Mutations in a minibinder against a bacterial DUF4258 domain-containing protein

The target is a bacterial DUF4258 domain-containing protein.

Target sequence: MNMVSRDSYLWTQHSRMKMRQYRLTESRVKRIIRHPARVEEGILEGAIAAMQPAEGKKYSEIWTMYVLSKTKDKSKNIKIITAWRYPGKSPERDPIPAEILREIRSII

Starting binder sequence: MTVREQADFFVEMVRNDLKDGATEAQLEAHAKIVRRYMEEVPRDSPSYRRLEAVLRRLERLMQ

Predicted complex (target, then binder):
């Protein structure tokens, strides 16, 4: 029996939209969160952005942003705020595109 | 969620993820977040001890 992670994931409507736009599965996003090649924090109250390189010949990246949260029943959840692809290496400083930051302000 | 609660949850996530094996980059990414929580959680708290224990495990796996 393969006991995969017990963590509960909450997928915001915004994250679902971005995942469809960028052709990202739940499984792909979960793997980035579990095994990130790069992380950034301090972006929002408790938000973590995680990245893995995408598949393909030319270097590119897949990012997701999540928060650790509790629901009303005190269940702990990984809440997926958004996801995106970046066509190259994100900057070392301020790696989150301004468009992404503007989009998530309206969610939170 | 308080920072201590976040730290405890993150430790739990890392422990579960380590069952799958990981590259050095993946271990270092986890360690970065663990170290950041250690800066914010009181040093005399159980949460700090859990962070410290998981960091030592991550560092061992990276050698």
């Amino acid at each position: 029996m393969n006991m995969v992670s017990r963590d509960s994931y909450l997928w915001t409507q915004h994250s679902r939209m971005k995942m469809r736009q960028y052709r990202l599965t739940e499984s792909r996003v979960k793997r980035i969160i579990r095994h990130p090649a790069r992380v950034e924090e301090g972006i929002l109250e408790g938000a973590i952005a995680a990245m893995q390189p995408a598949e393909g010949k030319k270097y590119s990246e897949i990012w997701t942003m999540y928060v650790l949260s509790k629901t009303k029943d005190k269940s702990k959840n990984i809440k997926i705020i958004t996801a995106w692809r970046y066509p190259g290496k994100s900057p070392e400083r301020d790696p989150i595109p301004a468009e992404i930051l503007r989009e998530i302000r309206s969610i939170i | 969620m308080t920072v201590r609660e976040q730290a405890d949850f993150f430790v739990e996530m890392v422990r579960n993820d380590l069952k799958d094996g990981a590259t050095e980059a993946q271990l270092e990414a986890h360690a970065k977040i663990v170290r950041r929580y250690m800066e914010e959680v009181p040093r005399d708290s159980p949460s700090y001890r859990r962070l410290e224990a998981v960091l030592r495990r991550l560092e061992r796996l990276m050698q």

Nothing here has been measured at the bench: the structures and all effects on binding are a model's predictions.

The first step is M13Q, in helix 1 of the binder, where the methionine lies against the target's Y66, L68 and I78. Predicted affinity is much lower than for the starting design, and the variant cannot be placed reliably on the target. Glutamine has about the same reach as methionine, so the likely trouble is a polar amide among hydrophobic side chains.

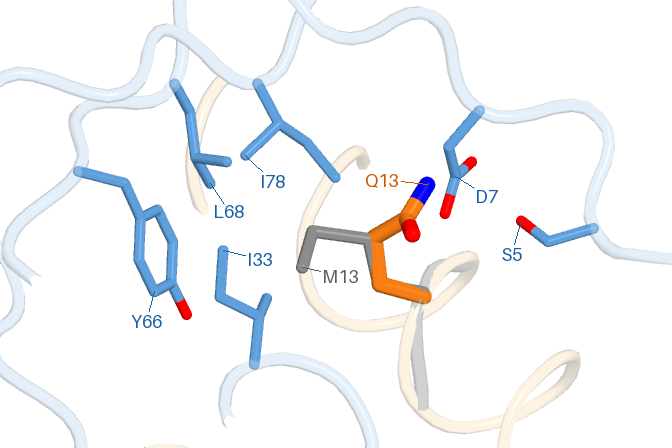
M13Q laid onto the earlier pose, with the old side chain in gray, the new one in orange and target residues, including Y66, L68 and I78, in blue. Each close-up shows one of several predicted models, with close polar atoms joined by dashes; a bond that most other predictions lack is treated as absent in the text.

M13V/D17W changes the same methionine along with D17, which sits one turn further on and touches the target's R34. The pair is predicted to be strongly deleterious, with no dependable model of the complex. Valine may be too short for the hydrophobic patch, and tryptophan replaces a negative charge beside an arginine with a bulky ring, but the two effects cannot be separated.

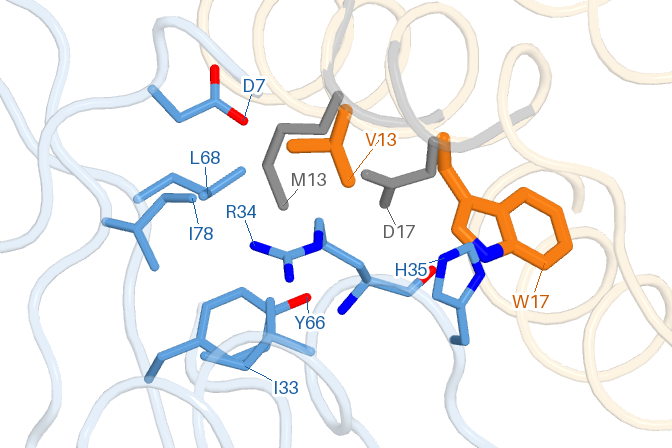
M13V/D17W overlaid on the earlier pose, near target R34, Y66, L68 and I78.

In binder helix 2, H30Y replaces a histidine that hydrogen bonds to the backbone of target R34 and rests on P36. The variant is predicted to bind far more weakly, and its contacts are uncertain. A longer ring with its polar group at the tip probably fits poorly this close to the target's main chain.

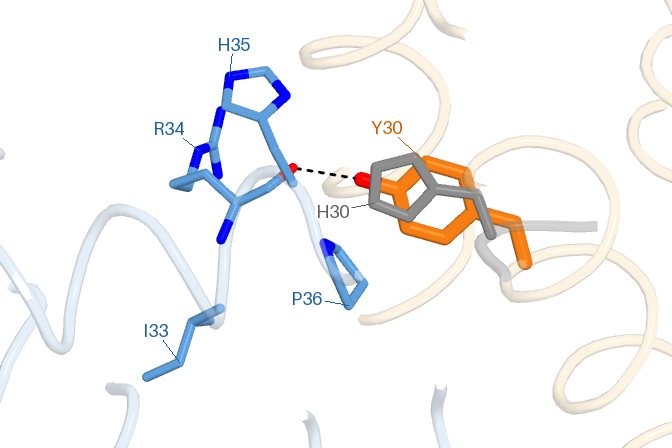
H30Y beside target I33, R34, H35 and P36.

F10N exchanges the helix 1 phenylalanine that contacts target I48 and L68 for an asparagine. This is predicted to be very damaging, and no clear binding mode emerges. A small polar side chain presumably cannot cover these two aliphatic residues on the target's strands.

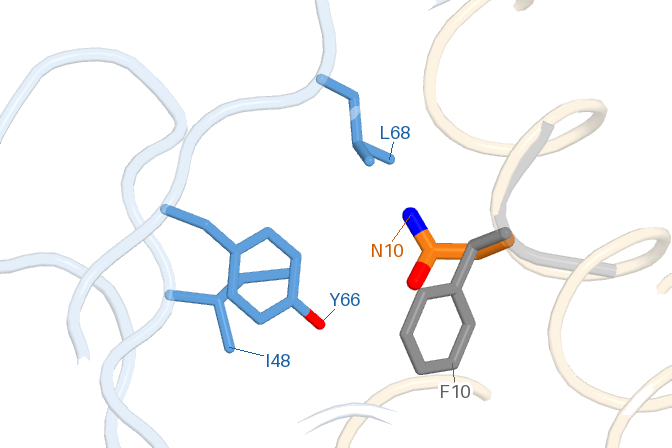
F10N superimposed on the earlier pose, with target I48, Y66 and L68.

Next is G21K, in the loop between binder helices 1 and 2, where the glycine only grazes target H35. Predicted affinity is higher, and this variant replaces the starting design as the running best. The lysine finds no lasting partner on the target, and binder I33 loses its contact with target E41, so the contacts do not explain the gain. An effect on loop shape or overall charge is possible.

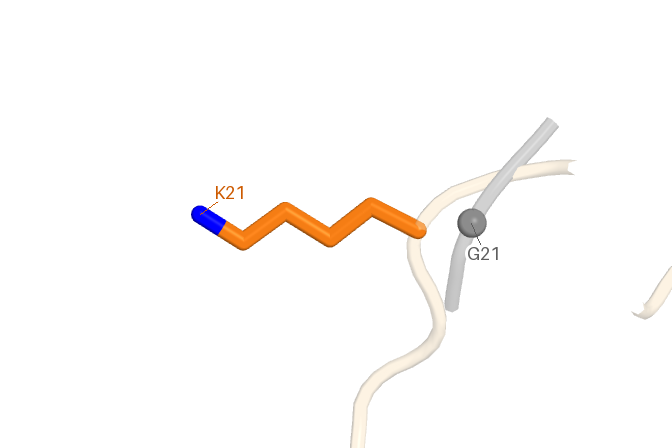
G21K in the binder loop, with no target residue near enough to be drawn.

With K21 carried forward, F10M tests a hydrophobic replacement for the ring that covers target I48 and L68. The variant is predicted to bind much more weakly than the running best and has no trustworthy pose. Taken with the asparagine result, this suggests that the site needs the broad, rigid face of phenylalanine as well as its hydrophobicity.

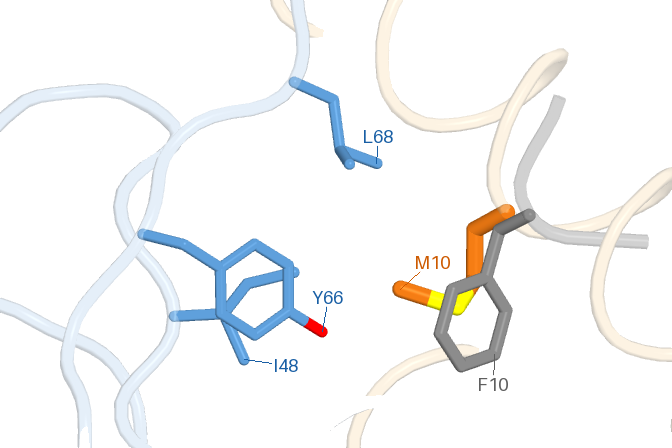
F10M facing target I48, Y66 and L68.

Q6L/D20T alters a helix 1 glutamine that brushes target G46 and L68, and a loop aspartate that lies against target H35 and hydrogen bonds to it. Together they are predicted to be highly deleterious, leaving the binder's position unresolved. Losing the aspartate's hydrogen bond could matter, though this pair cannot show it.

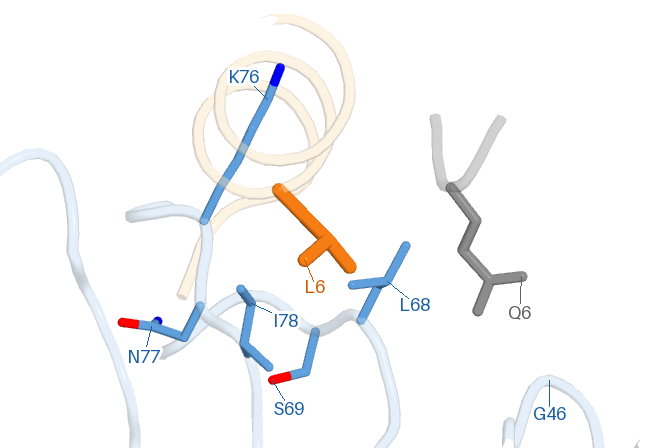
Q6L from the double mutant, laid onto the earlier pose near target G46, L68 and K76.

Q6L is then made alone, changing just the glutamine at the edge of target G46 and L68. Predicted affinity is again far lower, with no reliable complex. The leucine is therefore sufficient for a large predicted loss, and the effect of D20T remains unknown. The glutamine's light contacts offer little explanation, although a partly exposed position may prefer a polar group.

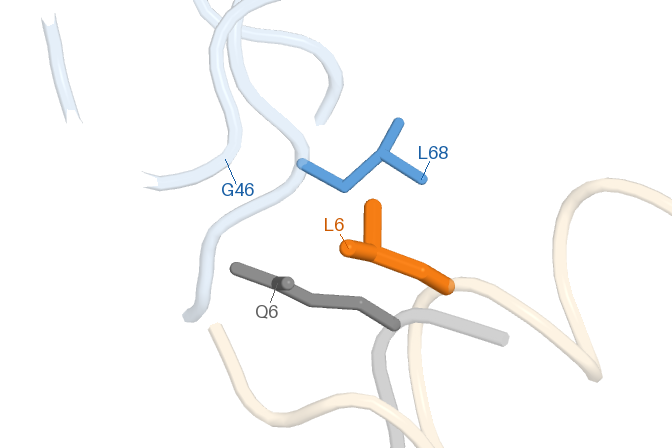
Q6L alone, overlaid on the earlier pose beside target G46 and L68.

A29F enlarges a helix 2 alanine that nestles against target P36, R38 and V39. The mutation is predicted to be severely damaging, and the variant has no well-defined placement. The helix probably passes too close to the target's strand here to leave room for a ring.

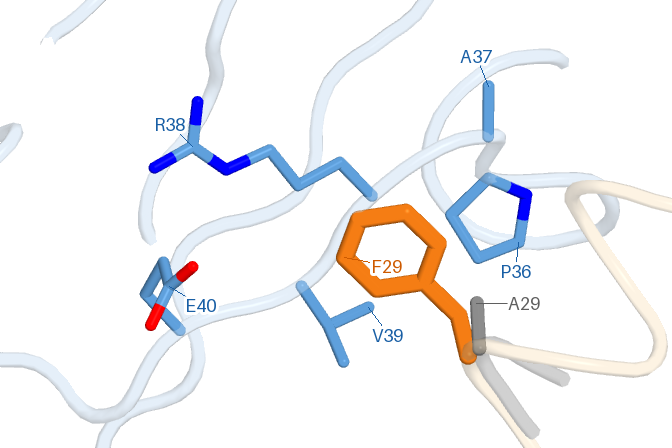
A29F on the earlier pose, alongside the target segment from P36 to E40.

H30Q/R36N replaces both the histidine that bonds to the backbone of target R34 and the helix 2 arginine that forms a salt bridge with target E41. This variant is predicted to bind far more weakly, and its new contacts cannot be read with confidence. Glutamine lacks a ring to set against target P36, while asparagine is short and uncharged, so either could be responsible.

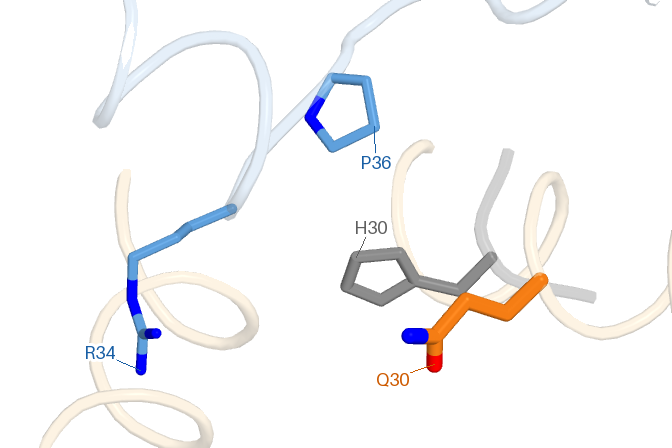
H30Q from the double mutant, superimposed on the earlier pose with target R34 and P36.

In E5G/Q26F, the original helix 1 glutamate pairs with target K70, and the helix 2 glutamine hydrogen bonds to the backbone of target H35 while touching H35 and P36. Predicted affinity is much lower, and no convincing pose results. Neither new side chain can make the polar interaction of the old one, and glycine may also loosen the helix.

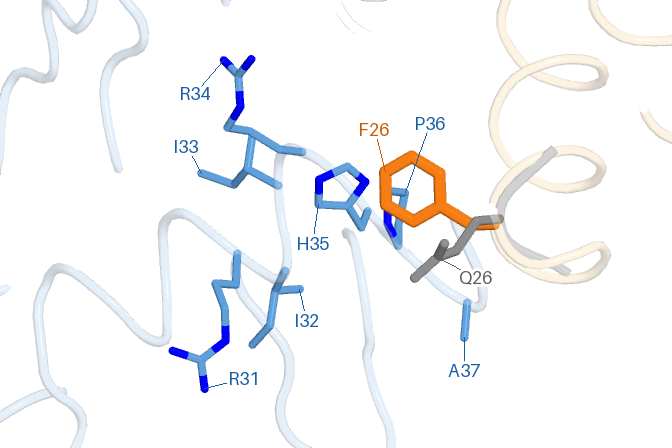
Q26F from E5G/Q26F, laid onto the earlier pose near target R34, H35 and P36.

M1D/Q26F combines the same mutation at position 26 with one at the binder's N terminus, where methionine lies along target L68, S69, K70 and K76. This combination too is predicted to be strongly deleterious, with an uncertain binding mode. The shared Q26F is a natural suspect, but it is not tested alone, and losing the methionine's packing could be costly even with lysines near the new aspartate.

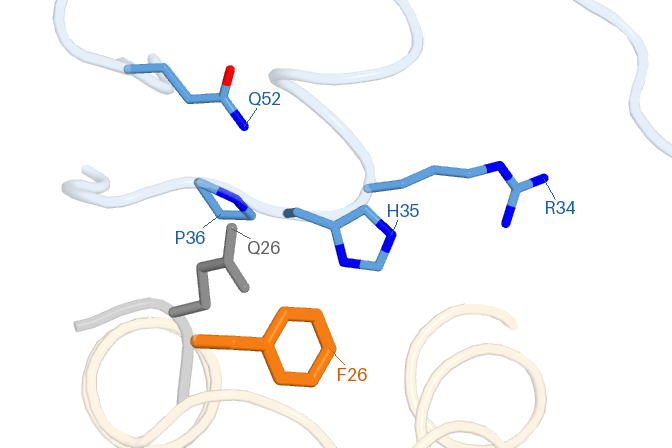
Q26F from M1D/Q26F, with target R34, H35, P36 and Q52.

M13L returns to the helix 1 methionine, whose steady partner in the running best is target I78. The variant is predicted to bind much more weakly and cannot be positioned with confidence. Glutamine keeps the length and leucine keeps the hydrophobicity, yet neither substitutes, so the site seems to need a side chain that is at once nonpolar, long and flexible.

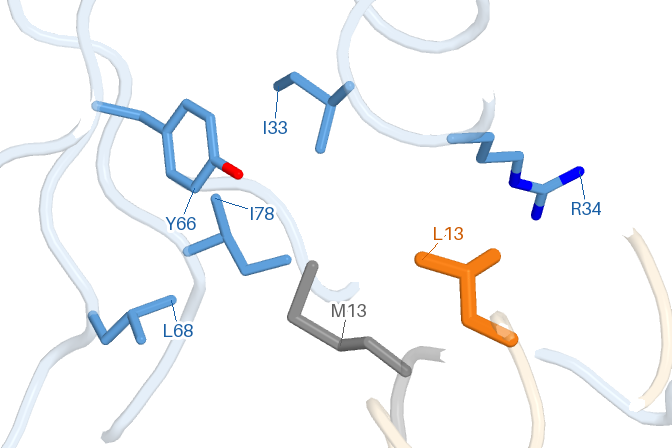
M13L among target I33, Y66, L68 and I78.

A29V adds two methyl groups to the alanine facing target P36, R38 and V39. Predicted affinity is far lower. Here the complex is still defined, and valine touches the same residues. Elsewhere, binder D20 gains a salt bridge with target R34, while binder F10 loses contact with target I48. The extra bulk may nudge the binder off its seat, which would fit the phenylalanine result at this position.

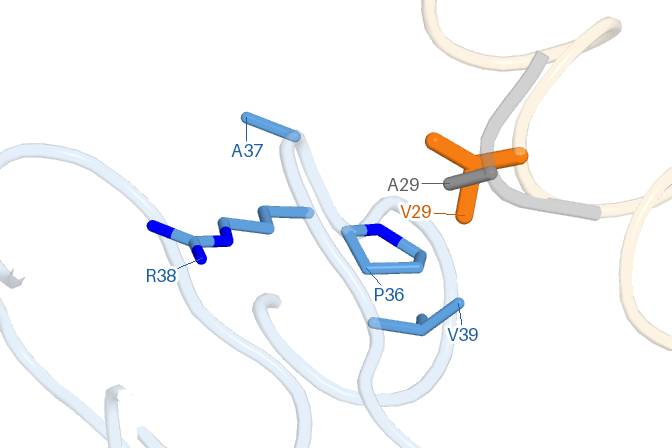
A29V against target P36, A37, R38 and V39.

R36L puts a leucine in place of the arginine that lies along target E41 and pairs with its charge. It is predicted to be very damaging, and the model settles on no clear arrangement. A branched, uncharged side chain is probably a poor neighbor for the glutamate.

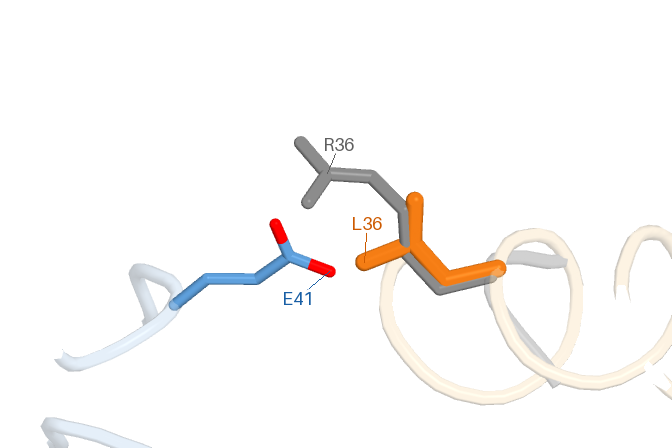
R36L overlaid on the earlier pose next to target E41.

A25H/R36K changes that same partner of target E41, together with a helix 2 alanine in glancing contact with target P36 and A37. The pair is predicted to be beneficial and joins K21 in the running best. Binder H25 stays as peripheral as the alanine, and K36 touches E41 without a salt bridge. Binder M13 regains contact with target L68, as does binder I33 with target E41. The helices may be settling more snugly, but this step alone cannot credit either mutation.

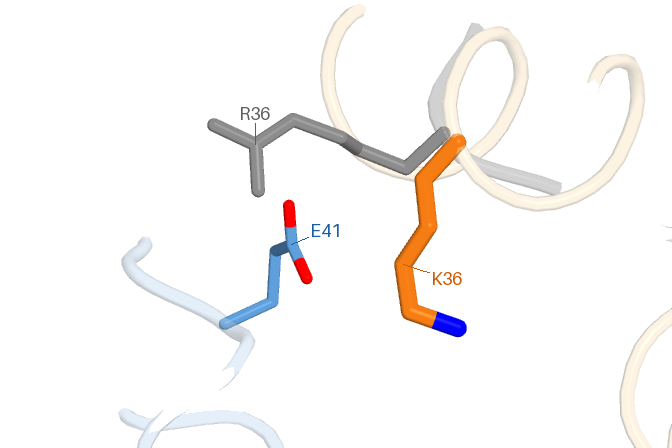
R36K from A25H/R36K, beside target E41.

K36R keeps H25 and turns the lysine resting on target E41 back into arginine. Predicted affinity is lower, so the lysine stays. Arginine restores the salt bridge, yet this direct comparison favors lysine, and the contacts do not say why. Considering leucine as well, the position appears to prefer a positive charge, perhaps best carried on a slim side chain.

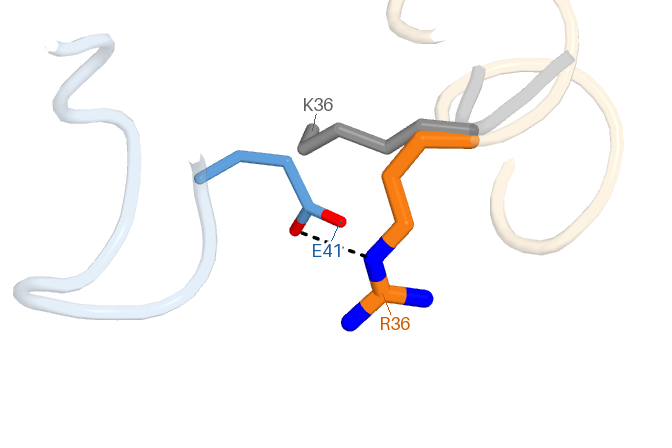
K36R with target E41.

A22Q lengthens a loop alanine that has no consistent contact with the target. The variant is predicted to bind far more tightly and becomes the running best. The glutamine hydrogen bonds to the backbone of target R34 and to H35, and also lies against that histidine. Nearby, binder N16 gains a backbone hydrogen bond with target R34, and binder Q26 picks up contact with target P36. The amide probably reaches polar groups that a methyl cannot, anchoring the binder's loop and steadying its neighbors.

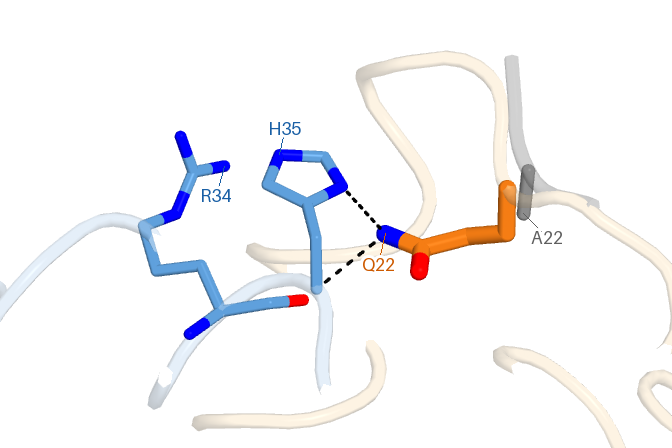
A22Q beside target R34 and H35.

The best design overall carries G21K/A22Q/A25H/R36K. Its predicted affinity is far higher than that of the starting design, and its interface is modelled with confidence.

Final binder sequence: MTVREQADFFVEMVRNDLKDKQTEHQLEAHAKIVRKYMEEVPRDSPSYRRLEAVLRRLERLMQ

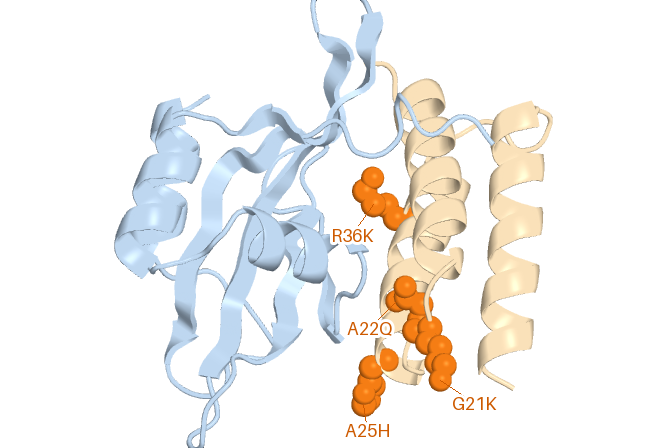
The final complex, with the target in pale blue, the binder in pale orange and the side chains that differ from the start as orange spheres.

The predictions favor a binder that covers the target's hydrophobic strand surface with closely matched side chains from helix 1. Binder F9 lies over target L68 and K76 to I78, F10 over I48 and L68, and M13 against Y66, L68 and I78. At positions 10 and 13, even hydrophobic substitutes are predicted to be very damaging. Around this patch, the best design keeps M1 and a polar Q6, with binder E5 and E12 meeting target K70 and K76, though of these only Q6 is tested alone.

Around target R34, H35 and P36, the predictions favor polar side chains with enough reach to hydrogen bond. Glutamine at binder position 22 has the clearest support. It is accompanied by Q26 bonding to the target's backbone, H30 resting on P36, and the acidic D17 and D20 pairing with R34. Further along helix 2, the preferred arrangement is a small alanine at 29, K32 and I33 over target V39 and its neighbors, and lysine at 36 beside target E41. Lysine is also favored over glycine at loop position 21, without a direct contact. On these predictions, the things to avoid are extra bulk at 29, tyrosine at 30, leucine at 6 or 36, and polar or differently shaped replacements for F10 and M13.